# Interface changes in a minibinder against a putative transcriptional regulator

Target, a putative transcriptional regulator from Cyanophyceae: MKKMYCRLAVLMAEKDPQLSQRQLAEDTKLGVTTINRLFRNDFSRVDTHTIETLCLYFRCEIGDLFVLRKVE

Starting binder, 78 residues: GLSEAEFEAKELLASLFPEEAREFKDFFGRNASKLSRRSRREFFREMILIIESAERNGLSSKQAIKLIKNLFNVILNQ

Co-folded model of the target and the binder:
């Protein structure tokens, strides 16, 4: 079975390994809780604004931010 | 659980970027204690993804190991 998985940690590592979740929230004007839930993959819903904002920030496509992964 | 993700990540690194496997082993050996057990499991799960990204994008072995070290720092600083 495949589940949606957010690649936020990978994108942060690719952009700037010193970038904290708090700084990302500040840079994007997104809530720290929203960022943390995405980072931990503890979410069931994501606003389109959040998706758009993160994709613009990381200069990536939606498919770079979210993928389907097999759950074991 | 933890040993499976670690095994898979290490095998994938050795398969796709063999020249840097020793450097990773040394790096992780020196730094593993900085992460909790849960964070180490998270690290290896994400390491699989970053290795796949590096391979897909045609990165060199040196670029791949740099990204893996960057990932370690991202997880350490969460």
């Amino acid at each position: 079975m495949k589940k949606m998985y957010c690649r936020l940690a990978v994108l942060m590592a690719e952009k700037d390994p010193q970038l904290s979740q708090r700084q990302l929230a500040e840079d994007t004007k997104l809530g720290v809780t929203t960022i943390n839930r995405l980072f931990r993959n503890d979410f069931s819903r994501v606003d389109t604004h959040t998706i758009e904002t993160l994709c613009l920030y990381f200069r990536c496509e939606i498919g770079d931010l979210f993928v389907l992964r097999k759950v074991e | 659980g933890l040993s499976e993700a670690e095994f898979e990540a290490k095998e994938l690194l050795a398969s796709l970027f063999p020249e840097e496997a020793r450097e990773f082993k040394d790096f992780f050996g020196r730094n593993a204690s900085k992460l909790s057990r849960r964070s180490r499991r998270e690290f290896f799960r994400e390491m699989i993804l970053i290795i796949e990204s590096a391979e897909r994008n045609g990165l060199s072995s040196k670029q791949a190991i740099k990204l893996i070290k960057n990932l370690f720092n991202v997880i350490l600083n969460q």

The site centres on a helical stretch of the target where A9, V10, M12 and A13 offer a nonpolar surface, extended by P17 and F39. Target Y5 and the charged R7, E14 and R69 border it. The starting binder meets this surface with helices 3 and 4.

All structures and outcomes described here are computed predictions, not measurements. Each round alters the template, meaning the best design so far, and every change is in the binder.

## Helices 3 and 4 over the nonpolar patch

Round 1 makes L71I in helix 4, where leucine rests on target A9 and A13. Modelling suggests far poorer binding. The variant cannot be placed reliably, perhaps because β-branched isoleucine fits badly against two small alanines.

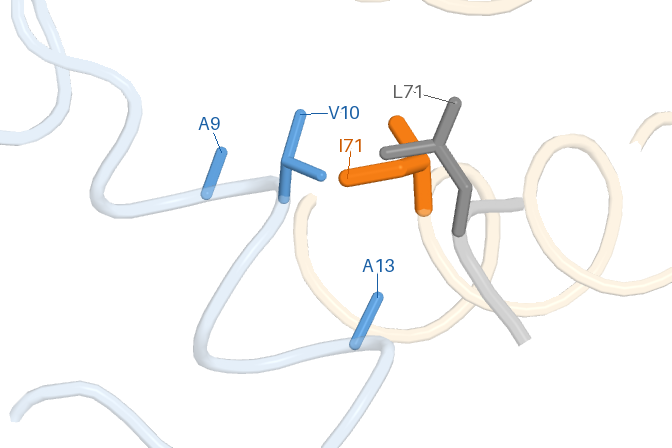
L71I, with the old side chain in gray, the new one in orange and target A9, V10 and A13 in blue. These views use one predicted model apiece and draw its polar contacts as dashes; the text follows the consensus of the predictions, so the two can differ.

Round 2 tests E4D+L49A. E4 in helix 1 has no stable target contact, while L49 in helix 3 lies against target Y5, V10 and R69. The predicted effect is unfavorable, with no dependable binding geometry. Lost leucine packing is a plausible cause, but neither change is isolated.

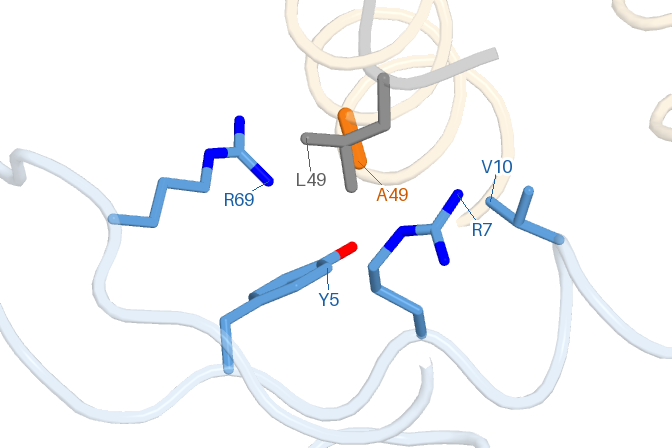
L49A beside target Y5, R7, V10 and R69.

Round 3 makes V74A in helix 4, where valine nestles among target A9, M12, A13, P17 and F39. The variant is expected to bind far less tightly than the template. Its placement is uncertain, and removing two methyl groups probably leaves this hydrophobic hollow underfilled.

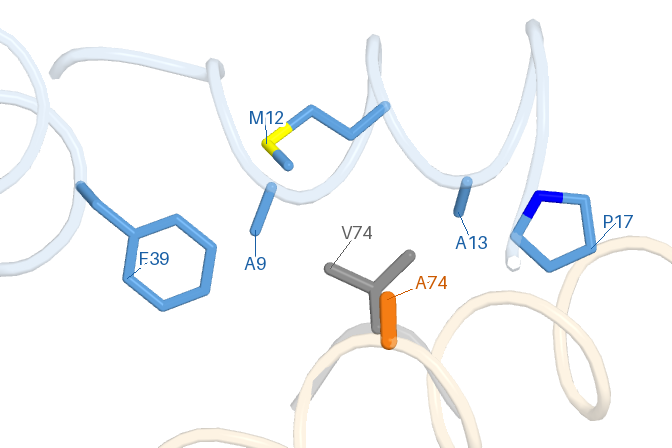
V74A, overlaid on the template's pose, with target A9, M12, A13, P17 and F39.

Round 4 makes E46R in helix 3, where glutamate hydrogen-bonds to target Y5 and touches both Y5 and A9. The change renders the binder much less potent in the model, and no clear pose emerges. A long cationic side chain may be hard to accommodate here.

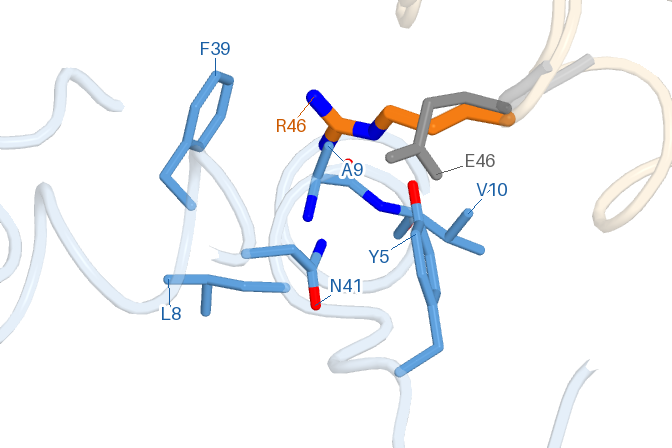
E46R, overlaid on the template's pose, near target Y5, A9, V10 and F39.

Round 5 tests L49Q+N70M. L49 covers target Y5, V10 and R69, while N70 in helix 4 touches target A13 and P17 and hydrogen-bonds to the A13 backbone. Modelling suggests far poorer binding, without a reliable pose. One change makes a packing residue polar and the other removes a hydrogen-bonding amide, so either could be responsible.

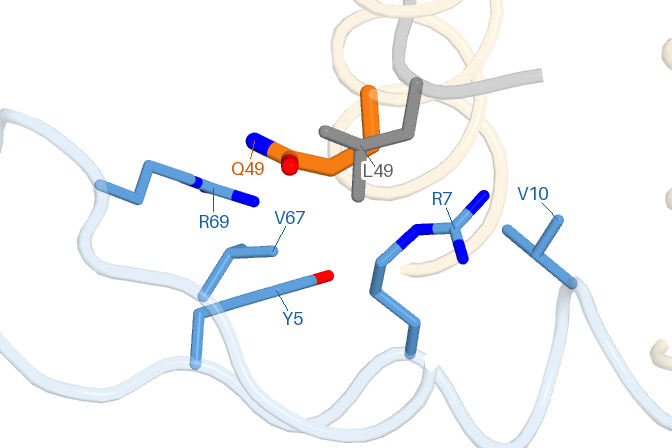
L49Q beside target Y5, R7, V10, V67 and R69.

Round 6 makes L67M in helix 4, where leucine leans on target E14. The computed effect is strongly unfavorable, and the binder's position becomes uncertain. That contact alone hardly explains the loss, though flexible methionine may support the helix packing less well.

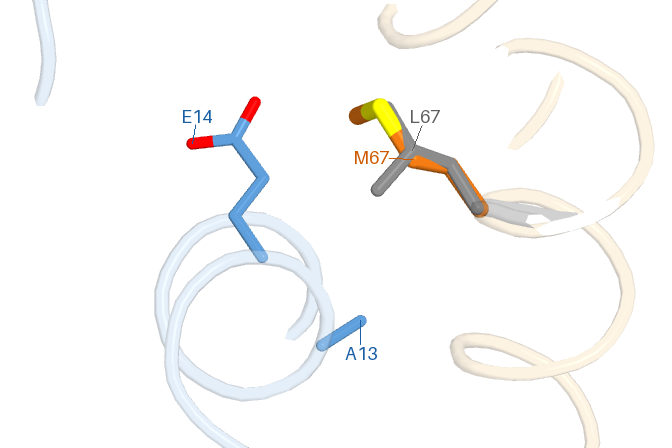
L67M beside target A13 and E14.

## The charged border and the flank of helix 4

Round 7, still on the starting design, makes S53R in helix 3, where serine only grazes target R7 and E14. The variant is predicted to bind more tightly and becomes the template. R53 forms a salt bridge with target E14 and the pose shifts. Binder E42 and E46 now pair with target R69 and R7, respectively, and binder R45 rests on R69. These gains apparently outweigh the loss of some packing and of the N70 hydrogen bond.

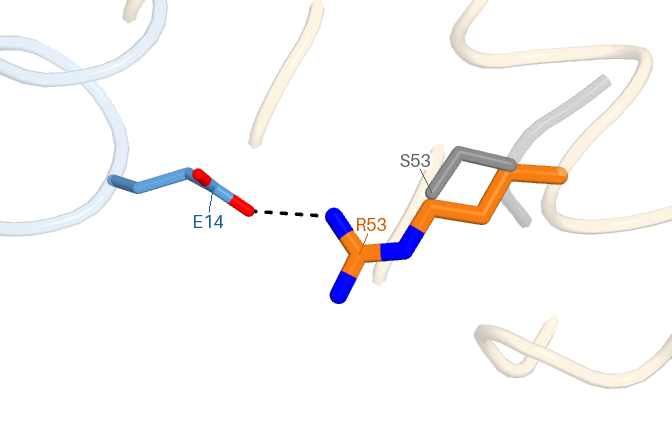
S53R and target E14, with the earlier binder overlaid on the variant's pose.

Round 8 makes N70D, where asparagine touches target A13 and P17. The binder is modelled as neither more nor less potent, and the change is not kept. D70 retains the P17 contact, suggesting that a similarly sized side chain suffices in this pose.

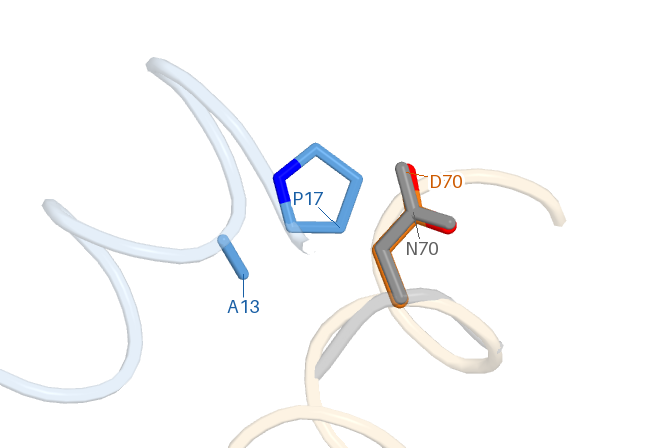
N70D beside target A13 and P17.

Round 9 makes E42V in helix 3, where glutamate pairs with target R69. Modelling suggests poorer binding. Valine finds no stable partner, and the bridge from binder E46 to target R7 also disappears, although the N70 hydrogen bond returns. Lost charge pairing is the likely cost.

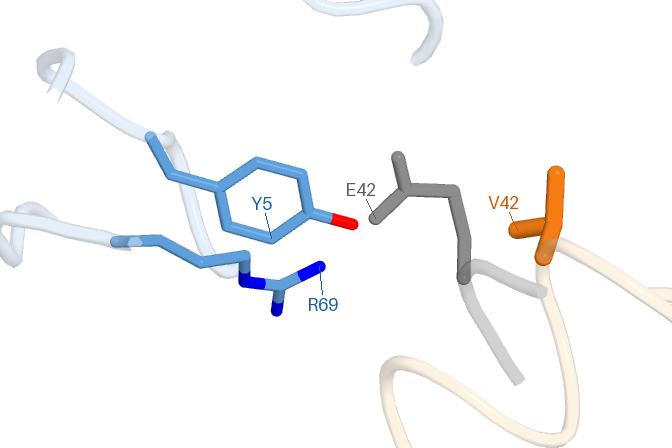
E42V beside target Y5 and R69.

Round 10 makes N73Y at a helix 4 position with no persistent target contact. The predicted effect is favorable, and Y73 joins the template. Tyrosine has no steady contact either, but binder L71 gains target A13 while binder Q78 leaves target Q21. The contacts do not clearly explain the gain.

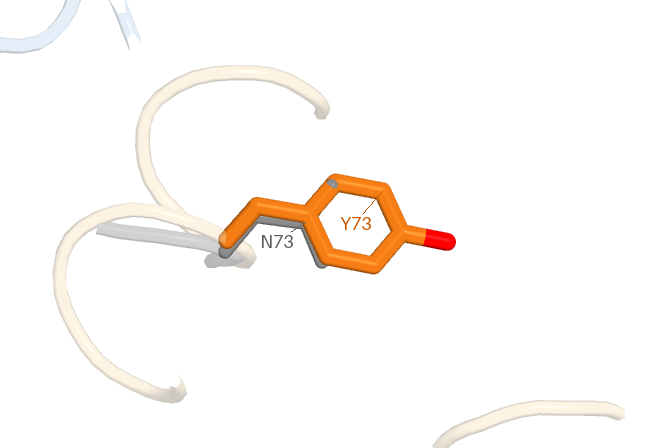
N73Y, with no target residue close enough to draw.

Round 11 makes L49W, where leucine now lies against target R7. The variant is expected to bind less tightly than the template. Tryptophan rests on target R69 instead, binder E46 loses its bridge to R7, and binder R53 approaches that like charge. The bulky ring probably disturbs the surrounding charge pairs.

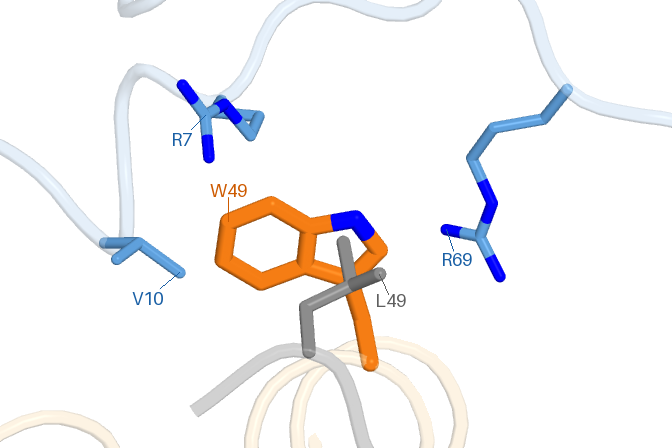
L49W beside target R7, V10 and R69.

Round 12 makes E42L, replacing the glutamate paired with target R69. The change renders the binder much less potent in the model. Leucine merely brushes target Y5 and F39, and binder E46 again loses target R7. As with valine, a nonpolar side chain seems unable to replace the salt bridge.

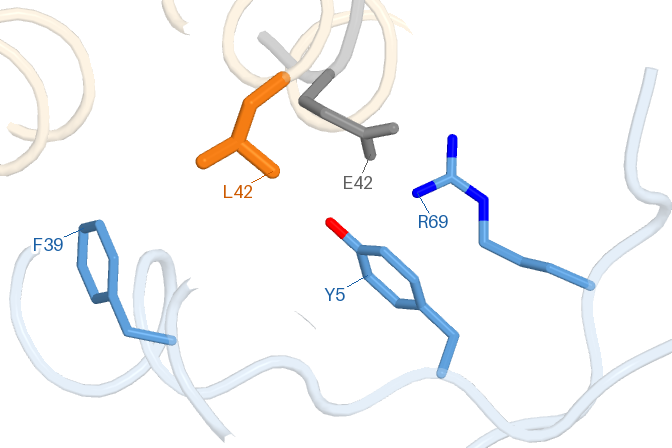
E42L beside target Y5, F39 and R69.

Round 13 makes E46N, where glutamate lies against target Y5 and R7, with a hydrogen bond to the first and a salt bridge to the second. Modelling suggests better binding, and N46 is carried forward. Asparagine only skims target C6, A9 and V10, but the pose shifts. Target R69 exchanges binder E42 for E8 as its salt-bridge partner, gains L49 and escapes the like charge of R45, while binder R38 meets target R40. Given the result with arginine, a shorter side chain here may let the binder settle better.

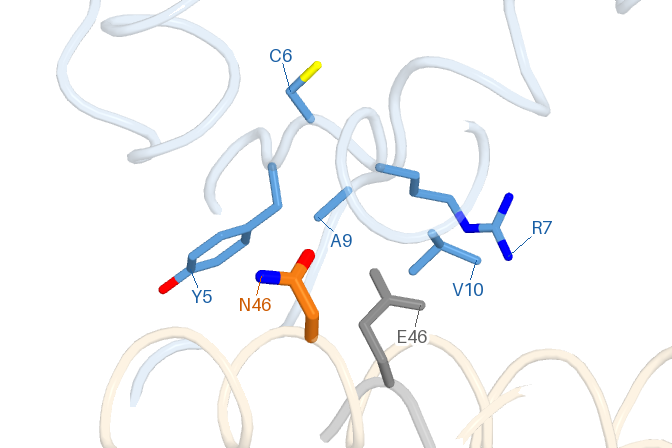
E46N among target Y5, C6, R7, A9 and V10.

## The periphery of the interface

Round 14 makes E8R in helix 1, where glutamate pairs with target R69. The computed effect is essentially null, and E8 stays. Arginine makes no lasting contact, so this salt bridge appears to contribute little, as is common for exposed ion pairs.

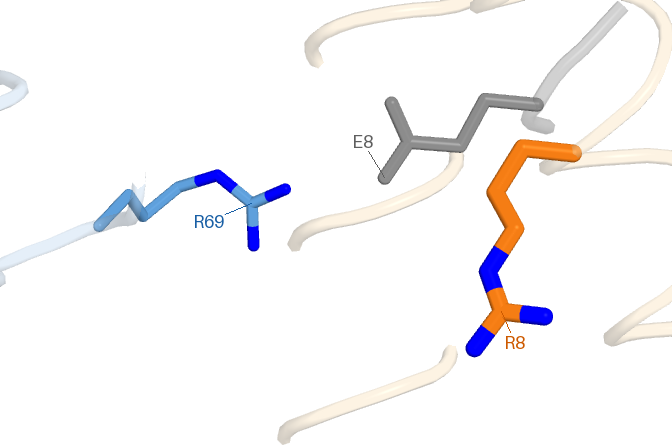
E8R beside target R69.

Round 15 makes Y73F, where tyrosine lightly touches target P17. The variant is predicted to bind about as tightly as the template, which keeps Y73. Phenylalanine makes the same faint contact, suggesting that the hydroxyl is dispensable.

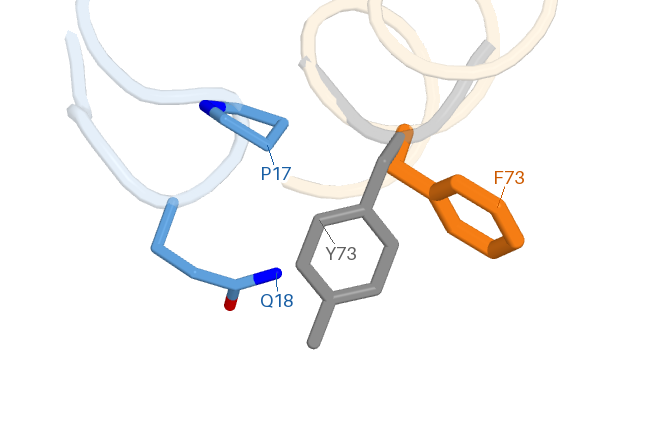
Y73F beside target P17 and Q18.

Round 16 makes E42Q, where glutamate now only grazes target F39 and R40. Modelled potency is about the same, and E42 remains. Glutamine rests on F39 and hydrogen-bonds to its backbone, but binder R38 and I75 lose target R40 and F39, respectively. The charge at position 42 seems to matter little in this pose.

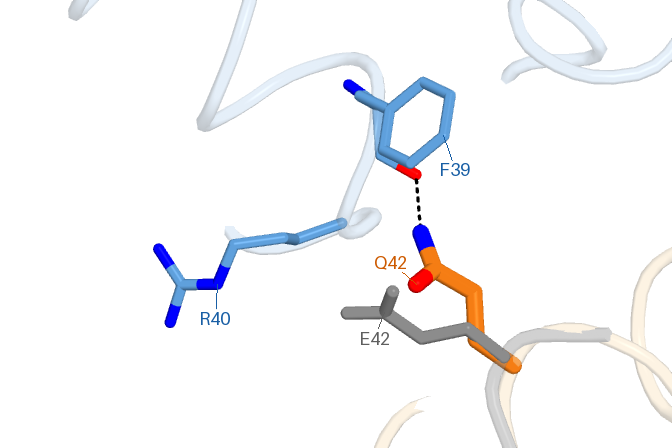
E42Q beside target F39 and R40.

## Packing around target V10 and M12

Round 17 tests R45L+I50L in helix 3. R45 has no stable target contact, and I50 sits on target V10. The predicted effect is favorable, and both changes enter the template. L45 makes no steady contact and L50 keeps V10. Binder L49 regains target Y5, and binder R53 bridges to target E14 again while releasing the backbone of target G63. Removing a positive charge or relieving β-branching could help seat the helix, but the two effects cannot be separated.

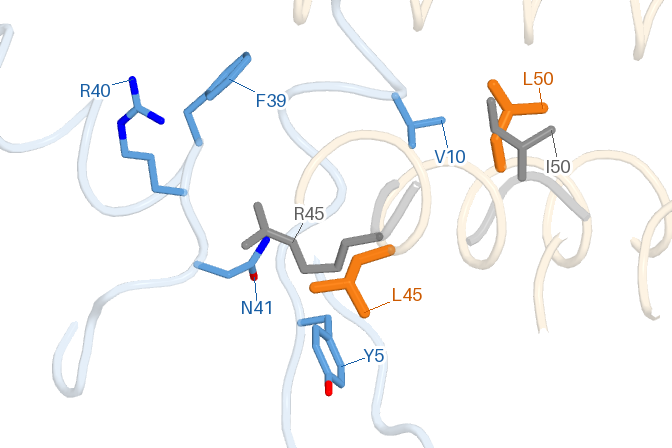
R45L+I50L with target Y5, V10, F39, R40 and N41.

Round 18 makes L49W on this template, where leucine contacts target Y5, R7 and R69. Modelling suggests poorer binding. Tryptophan keeps those partners and adds target V67, but binder E52 loses its packing against R69. As in round 11, the ring probably crowds its neighbors despite its wider reach.

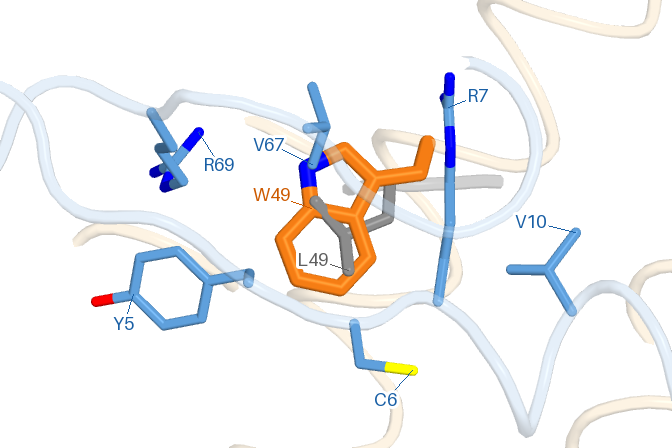
L49W among target Y5, R7, V10, V67 and R69.

Round 19 makes V74H, where valine occupies the hollow formed by target A9, M12, A13, P17 and F39. The variant is expected to bind less tightly than the template. Histidine hydrogen-bonds to the target backbone at M12, D16 and L19 but loses A9. Those bonds may not repay the cost of burying a larger, polar ring.

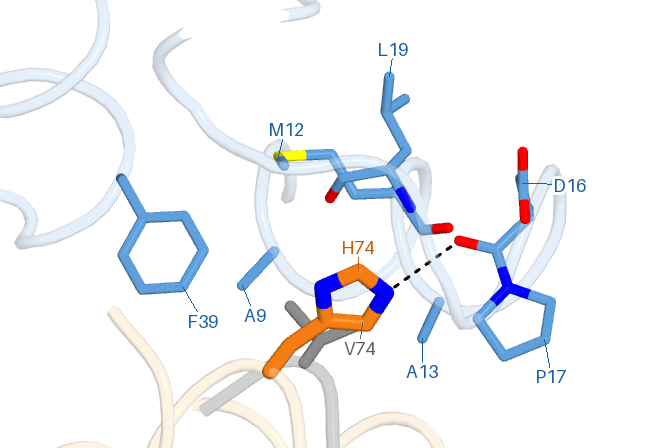
V74H among target A9, M12, A13, D16, P17, L19 and F39.

## The whole interface

The best design is the round 17 template, carrying R45L+E46N+I50L+S53R+N73Y. It is predicted to bind far better than the start, with a confidently modelled interface.

Final binder: GLSEAEFEAKELLASLFPEEAREFKDFFGRNASKLSRRSRREFFLNMILLIERAERNGLSSKQAIKLIKNLFYVILNQ

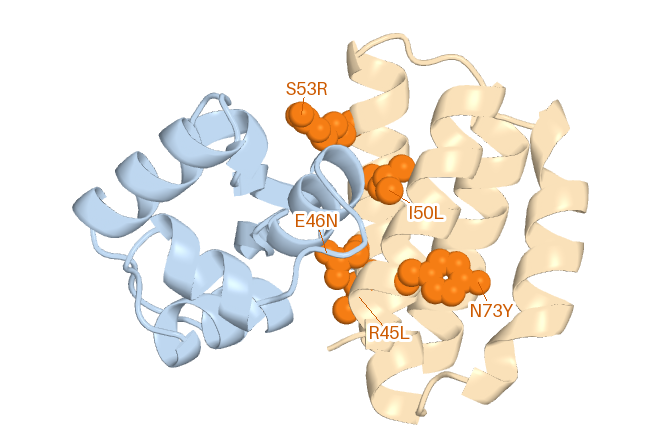
The final complex, with the target in pale blue, the binder in pale orange and side chains that differ from the start as orange spheres.

The predictions favor closely fitted aliphatic side chains at the centre. On helix 4, these are V74 in the hollow by target M12 and F39, L71 on target A9, and L67 against target E14. On helix 3, they are L49 across target Y5, R7 and R69, and a nonpolar residue such as L50 on target V10.

Around this core, they favor arginine at binder position 53, which pairs with target E14 and D64, and a short, neutral asparagine at 46. An aromatic ring at 73 also helps, for unclear reasons. Position 42 appears best kept polar, with glutamate pairing with target R40 in the final model.

The predictions disfavor alanine or histidine at 74, tryptophan at 49, arginine at 46, and nonpolar replacements at 42 while it pairs with target R69. Even the conservative L71I and L67M fare much worse on the starting design, suggesting that this target selects for side-chain shape as well as hydrophobicity.